A leucine on one of the target's helices stands out at this site, where it is met by a cluster of side chains from the binder. The target is a mitomycin resistance protein from the Terrabacteria group, possibly a single domain of it, and the binder is a nanobody.

Target sequence: MHDDNLRQLTTIPNVGPAIARRLLRLGITSPAGLRDQDPEDLFVRCSLLAGHPEDPCLLDTLRAAVDVANGEPPRPWWHYSRERKLSRI

Starting nanobody: EVQLQASGGGLVQAGGSLRLSCAASGRTGSIVETAWFRQAPGKEREFVTAIRADAGRTSYTDSVKGRFTISRDNAKNTVYLEMNSLKPEDTAVYYCATYARYRSLRSRGSTYKLYWGQGTQVTVSS

This is the structural model for those sequences.
């Protein structure tokens, strides 16, 4: 495990060590590596590795992280939860 | 449902090449993305590369960029992983996996189904 990669990834809002380790398993070693990623694809890849569907809050966190990586201002957590429910009901 | 058959593994010298295949059958029209993962002895299974079914967008883990190429043959419902410039650290069991998405107009929701193929061993000797 690369400590510098974990340090960089945890600078992303709402990304703690547990989520950062998931990102490393997906081959994402820095915040720049999230640029142009599809957060739904990332969520499903995490679920494949876990052997079961991950918590939907992970998808919310991944959407927020990708938006920030693409230069969007951070948004409140409830924005992503609401967006998910409206598009998936 | 979707069934996946991975093949093409083997023993190769460092610097060599292999091509893995992941043949899909069943309800392949629901596939959103096909991915390769690998697991080295004593390590966690990790993501290697993926290709989307509709747009063909690809993704690679950093350690294989420039050496591995993922591609798809729609006529054969098969995804290929061309591995070049192989290194001993690429030694692992390689698995293909996919997810399919099923939308329901009644519930206005989606479900994801996750499918794994059997692994194929890749061994790179120094």
């Amino acid at each position: 495990m690369h400590d510098d990669n974990l340090r960089q990834l945890t600078t992303i809002p709402n990304v703690g060590p547990a989520i950062a380790r998931r990102l490393l398993r997906l081959g994402i070693t820095s915040p720049a590596g999230l640029r142009d990623q599809d957060p739904e694809d990332l969520f499903v890849r995490c679920s494949l590795l876990a052997g079961h569907p991950e918590d939907p809050c992970l998808l919310d966190t991944l959407r927020a992280a990708v938006d920030v990586a693409n230069g969007e201002p951070p948004r409140p957590w409830w924005h992503y939860s609401r967006e998910r429910k409206l598009s998936r009901i | 449902e979707v069934q996946l058959q991975a093949s093409g593994g083997g023993l190769v010298q460092a610097g060599g090449s292999l091509r893995l295949s992941c043949a899909a059958s069943g309800r392949t029209g629901s596939i959103v993305e096909t991915a390769w993962f690998r697991q080295a002895p004593g390590k966690e299974r990790e993501f290697v590369t993926a290709i989307r079914a509709d747009a063909g967008r690809t993704s690679y883990t950093d350690s294989v960029k420039g050496r591995f190429t993922i591609s798809r043959d729609n006529a054969k419902n098969t995804v290929y992983l061309e591995m070049n410039s192989l290194k001993p650290e690429d030694t692992a069991v390689y698995y293909c996996a996919t997810y399919a998405r099923y939308r329901s107009l009644r519930s206005r929701g989606s479900t994801y189904k996750l499918y794994w193929g059997q692994g194929t061993q890749v061994t790179v000797s120094s």

Residues are numbered sequentially along each chain, without an antibody numbering scheme. All structures and binding effects here are computed and would need confirming by experiment.

The leucine is target L48, and the nanobody's F37, A97, L114 and W116 lie against it. Nearby, the target's D38, E40, D41, R25 and R45 form salt bridges with the binder. Each mutant carries one substitution in the nanobody and is compared with the template, meaning the best design so far.

## Serine 110

What does S110->I do in CDR3? Predicted binding is essentially unchanged. Neither serine nor isoleucine keeps a steady contact with the target, so the added hydrophobic surface seems to have nothing to work on. The template keeps S110.

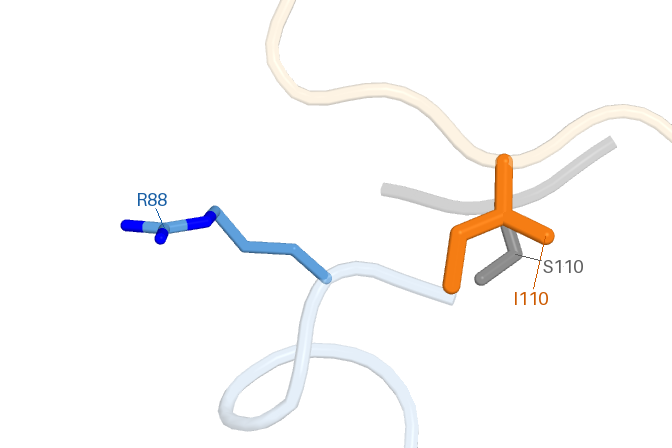
S110->I with target R88; in the close-ups the old side chain is gray, the new one orange and the target's residues blue. In every panel, a dashed line is a polar contact in that particular model; the text counts only contacts that most of the models share.

## Tyrosine at 114

How does L114->Y, also in CDR3, compare? The mutant ranks worse. Leucine lies against target S47 and L48, and tyrosine keeps both while reaching P53 as well. An added contact is therefore no guarantee of a gain, and the rigid ring may fit this surface less comfortably than an aliphatic chain.

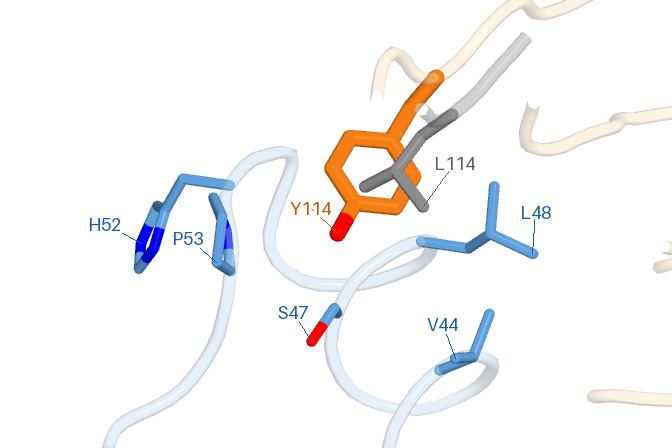
L114->Y with target V44, S47, L48, H52 and P53.

## Isoleucine at 97

What follows from A97->I, at the base of CDR3? The mutant is far less likely to bind, by the model. Alanine's methyl group rests on target L48, whereas with isoleucine no reliable binding pose emerges. A plausible reading is that the larger side chain takes up space that L48 needs.

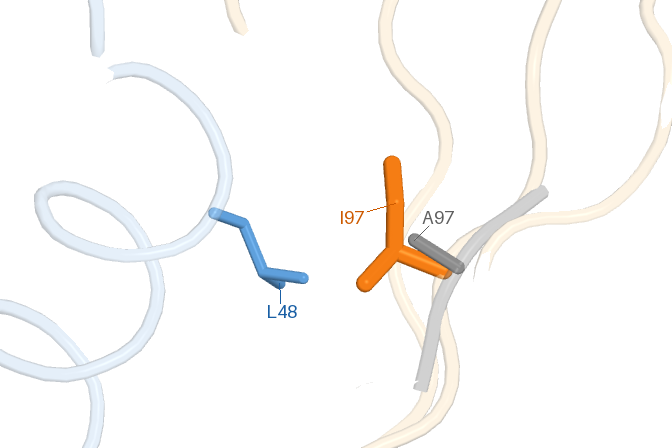
A97->I, laid onto the template's pose, with target L48.

## Valine at 97

And what of A97->V? It too is predicted to be very harmful. Valine adds only two carbons, yet alanine's contact with target L48 gives way to a complex that cannot be placed with confidence. The space here appears too tight for even modest growth, so A97 stays.

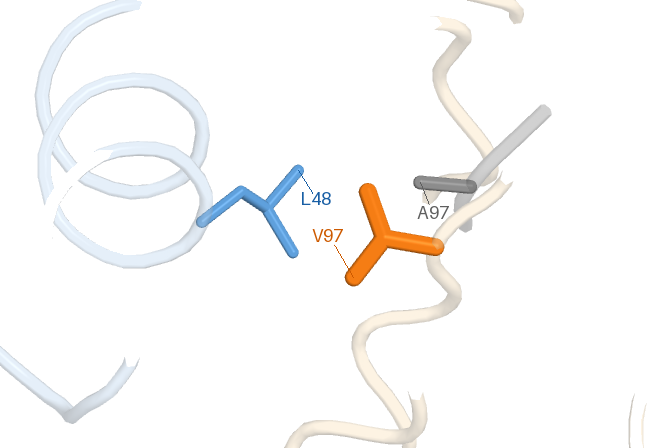
A97->V with target L48.

## Tryptophan at 114

How does the template respond to L114->W? Predicted affinity is much lower. Like tyrosine, tryptophan retains leucine's contacts with target S47 and L48 and adds P53. The contacts alone do not explain the loss, but the larger ring fares worse than the smaller, which suggests a problem of bulk or shape.

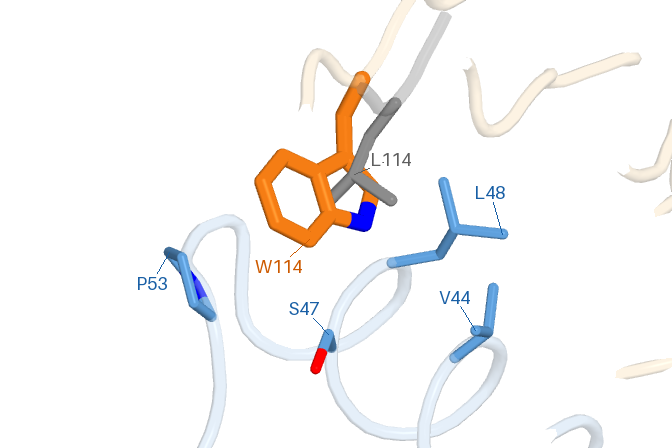
L114->W with target V44, S47, L48 and P53.

## Leucine at 33

What is the effect of E33->L in CDR1? Predicted binding is sharply reduced. The glutamate sits close to the like charge of target D41, but it also forms a salt bridge with target R45. Leucine removes both interactions and leaves no dependable pose, so the bridge is probably worth more than the repulsion costs.

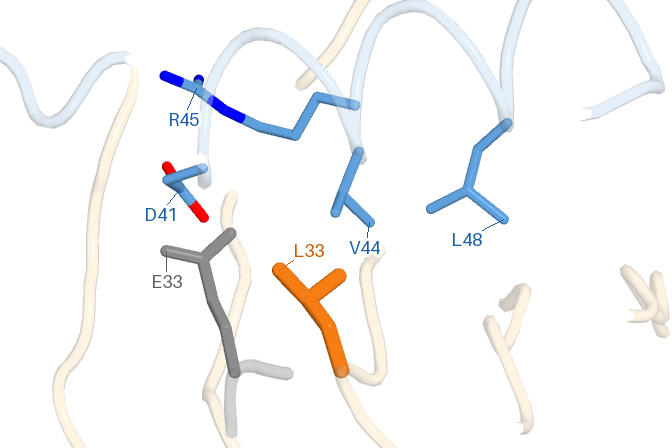
E33->L with target D41, V44, R45 and L48.

## Leucine at 99

Where does Y99->L leave the design? This CDR3 mutant ranks far worse. Tyrosine rests against target V44, and with leucine the model finds no convincing arrangement of the two proteins. Hydrophobicity alone seems insufficient, and the reach or flat face of the ring may be what counts.

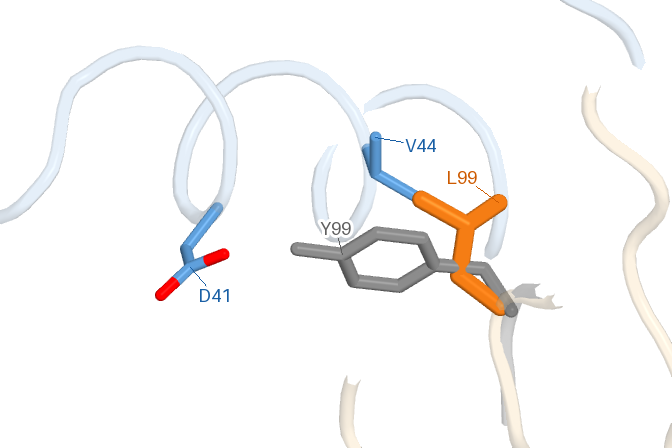
Y99->L, laid onto the template's pose, with target D41 and V44.

## Serine 59

What happens with S59->L in CDR2? The substitution is predicted to do serious harm. Serine only grazes target R45, yet the leucine mutant has no trustworthy pose. So light a contact does little to explain this, though a bulky nonpolar group might crowd the target's arginine.

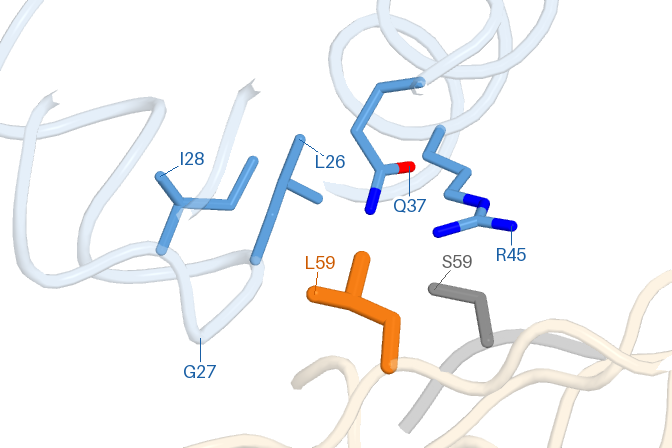
S59->L with target L26, G27, I28, Q37 and R45.

## Arginine 101

How does R101->Y fare in CDR3? Predicted binding is improved. Arginine forms a salt bridge with target E40, while tyrosine makes no lasting contact with the target, so the contacts do not account for the gain. The bridge is evidently dispensable in the model, and tyrosine might favor a more suitable loop shape. This mutant becomes the template.

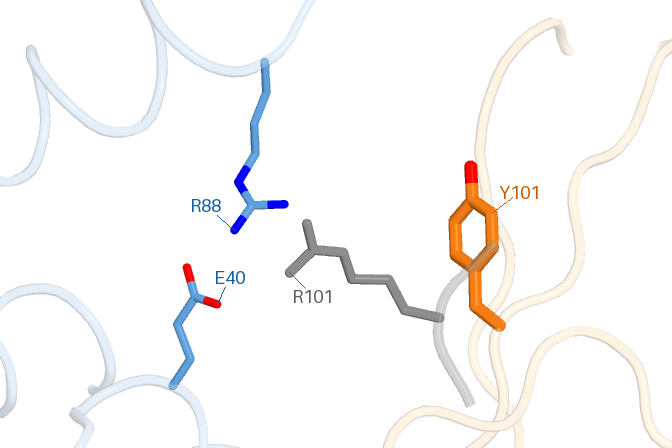
R101->Y with target E40 and R88.

## Arginine at 33

What does the charge reversal E33->R bring? By the model, binding becomes far less likely. In this template the glutamate touches target V44 and pairs with target R45, still close to D41. Arginine could in principle pair with D41, but it would also face the positive R45, and no credible pose is found. Together with the leucine result, this points to a need for the acid.

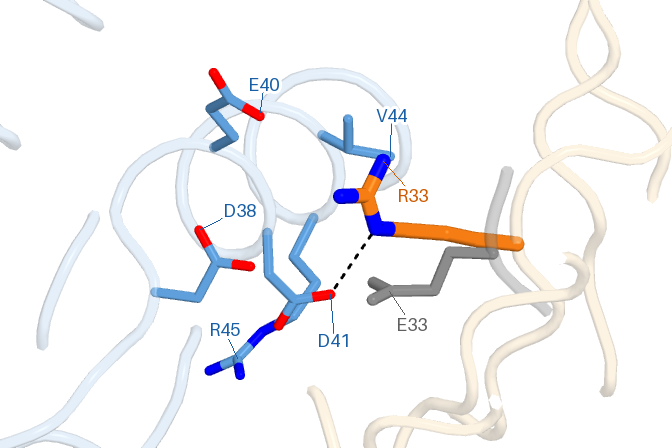
E33->R with target D38, E40, D41, V44 and R45.

## Tyrosine 112

What comes of Y112->E in CDR3? The mutant ranks better. Y112 hydrogen-bonds to target E40 in the starting design, but in the current template it merely brushes P53. Glutamate settles against that proline, probably through the nonpolar part of its side chain. The closer fit may explain the gain, as no salt bridge appears. The template now carries both Y101 and E112.

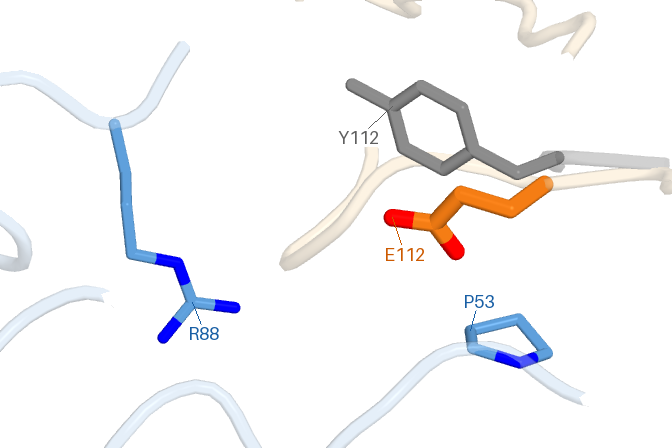
Y112->E with target P53 and R88.

## Glutamate at 57

How does R57->E in CDR2 affect the design? Predicted affinity is far lower. Arginine lies along target D38 and forms salt bridges with both D38 and D41, whereas glutamate holds no steady contact. The substitution removes the partner of two acids and brings a third into their neighborhood, where it is presumably repelled.

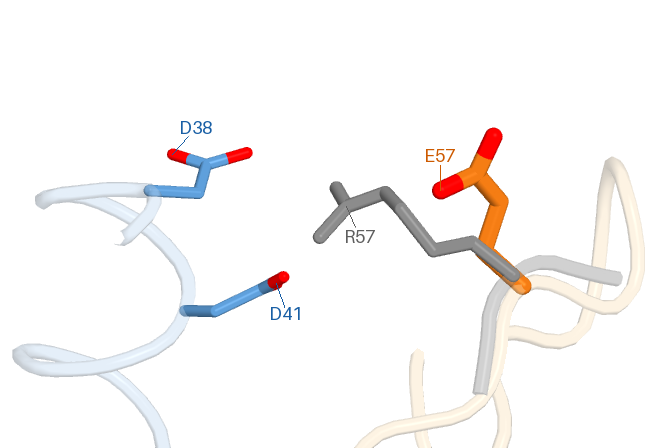
R57->E with target D38 and D41.

## Methionine at 114

What does L114->M do? It is predicted to be harmless, with no clear benefit. Leucine in this template touches target S47, L48, G51, H52 and P53. Methionine touches the same residues, and the nanobody's W116 picks up a contact with target L49. A flexible chain of about leucine's size seems to fit where the aromatic rings fit poorly. The template retains L114.

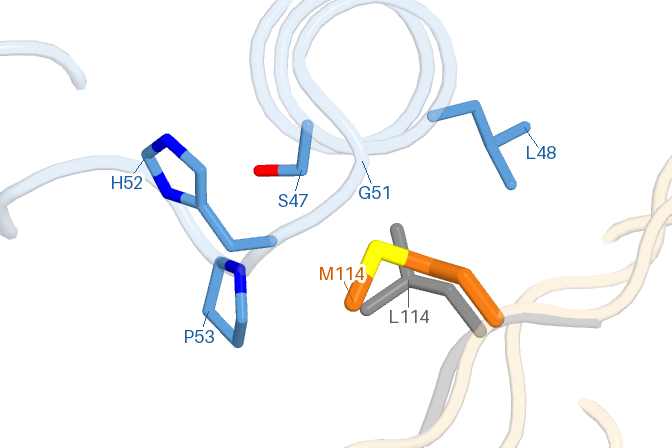
L114->M with target S47, L48, G51, H52 and P53.

## Arginine 52

What is the result of R52->N in CDR2? Predicted binding is greatly reduced. The salt bridge to target D41 becomes a hydrogen bond from a shorter, neutral side chain. Contacts also vanish elsewhere: the nanobody's E44, R45 and L114 stop packing against target R25, L49 and S47, respectively. This suggests that the charge pair helps seat the whole nanobody.

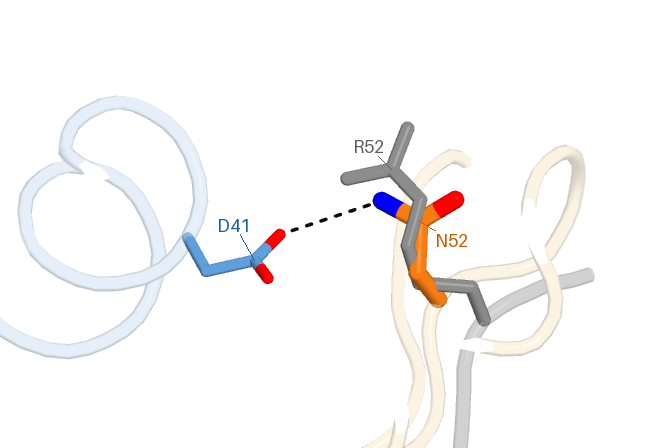
R52->N with target D41.

## Proline at 57

How does R57->P compare with the template? It ranks worse. Proline keeps none of arginine's contacts with target D38 and D41, and it also restricts the backbone. The penalty is smaller than with glutamate, which fits the idea that losing the positive charge is costly and reversing it costlier still.

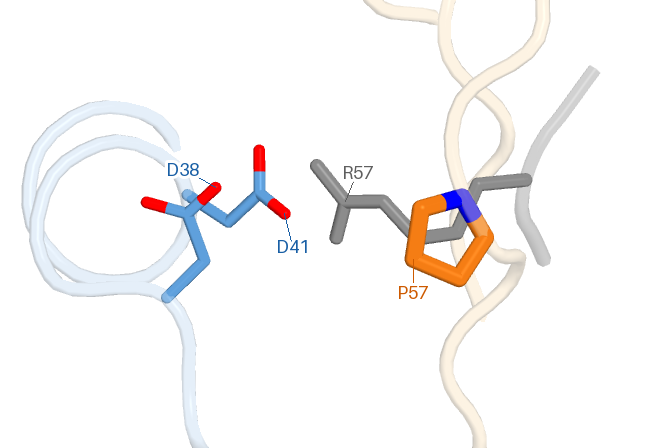
R57->P with target D38 and D41.

## Leucine at 97

What happens with A97->L? The mutant is much less likely to bind, according to the model. Leucine touches target L48 as alanine does, and the nanobody's F37 gains a contact with target L26. However, W116 loses both its packing against L48 and its hydrogen bond to that residue's backbone, and the nanobody's R45 parts from target L49. The extra bulk appears to push these partners apart.

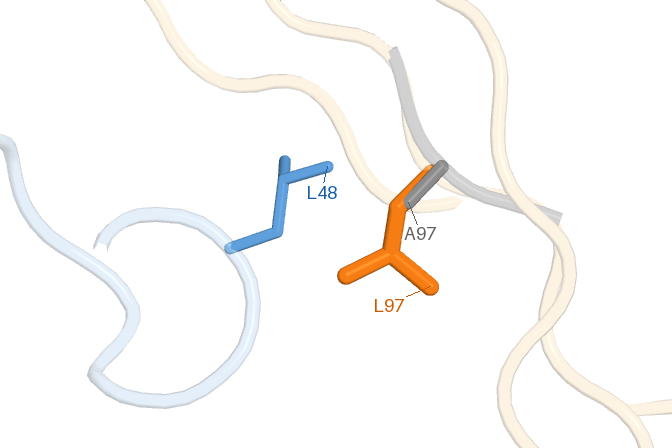
A97->L with target L48.

## Arginine at 99

What effect does Y99->R have? It is predicted to be highly harmful. Tyrosine now covers target V44 and S47, while the arginine mutant yields no reliable pose. Arginine has length but puts a charge beside a nonpolar valine. Since leucine also ranks far worse, the aromatic ring seems the best match among the side chains tried.

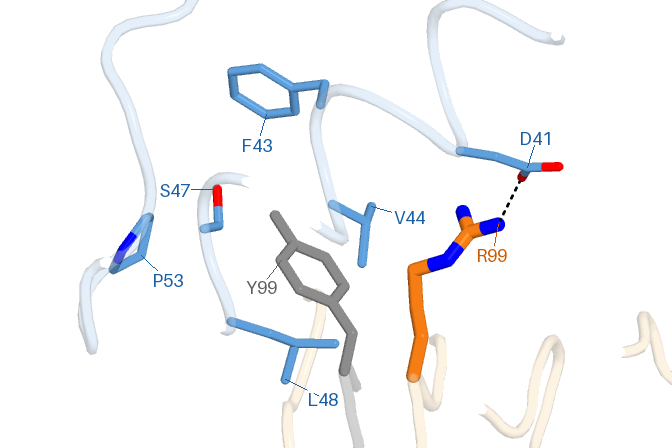
Y99->R with target D41, F43, V44, S47, L48 and P53.

## Phenylalanine at 97

How does the design fare with A97->F? Predicted affinity is much lower. The ring keeps alanine's contact with target L48, but the nanobody's W116 again loses its packing and its backbone hydrogen bond to that leucine. Branched or aromatic, every larger residue tried here ranks far worse, most likely for lack of room.

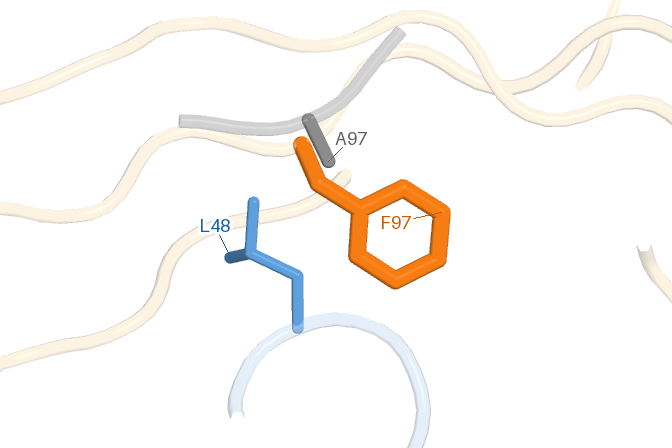
A97->F with target L48.

## What this target wants

The best design combines R101->Y and Y112->E. It ranks far better than the starting nanobody, and its interface is predicted with confidence.

Final nanobody: EVQLQASGGGLVQAGGSLRLSCAASGRTGSIVETAWFRQAPGKEREFVTAIRADAGRTSYTDSVKGRFTISRDNAKNTVYLEMNSLKPEDTAVYYCATYAYYRSLRSRGSTEKLYWGQGTQVTVSS

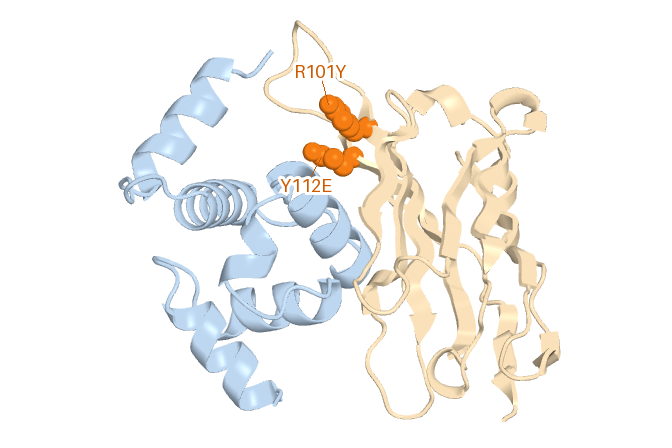
The whole final complex, with the target pale blue, the binder pale orange and the side chains that differ from the start as orange spheres.

The predictions favor a close, uncrowded fit around target L48. That means alanine at binder position 97, leucine or methionine at 114, and the framework's F37 and W116 alongside. Tyrosine is preferred at 99, covering target V44 and S47. The nanobody's framework residues E44, R45 and F47 hold the region around target R25, although no substitution tests them.

They also favor matched charges: arginines at binder positions 52 and 57 for the acidic patch of target D38 and D41, and glutamate at 33 for target R45. The small, polar S59 hydrogen-bonds to that same target arginine in the final design.

The predicted gains come from CDR3, with tyrosine at 101 and with glutamate at 112 against target P53, while position 110 appears indifferent to the one change tried. By the model, a designer should avoid growth at 97, aromatic rings at 114, leucine at 59, leucine or arginine at 99, and removing or reversing the charges at 33, 52 and 57.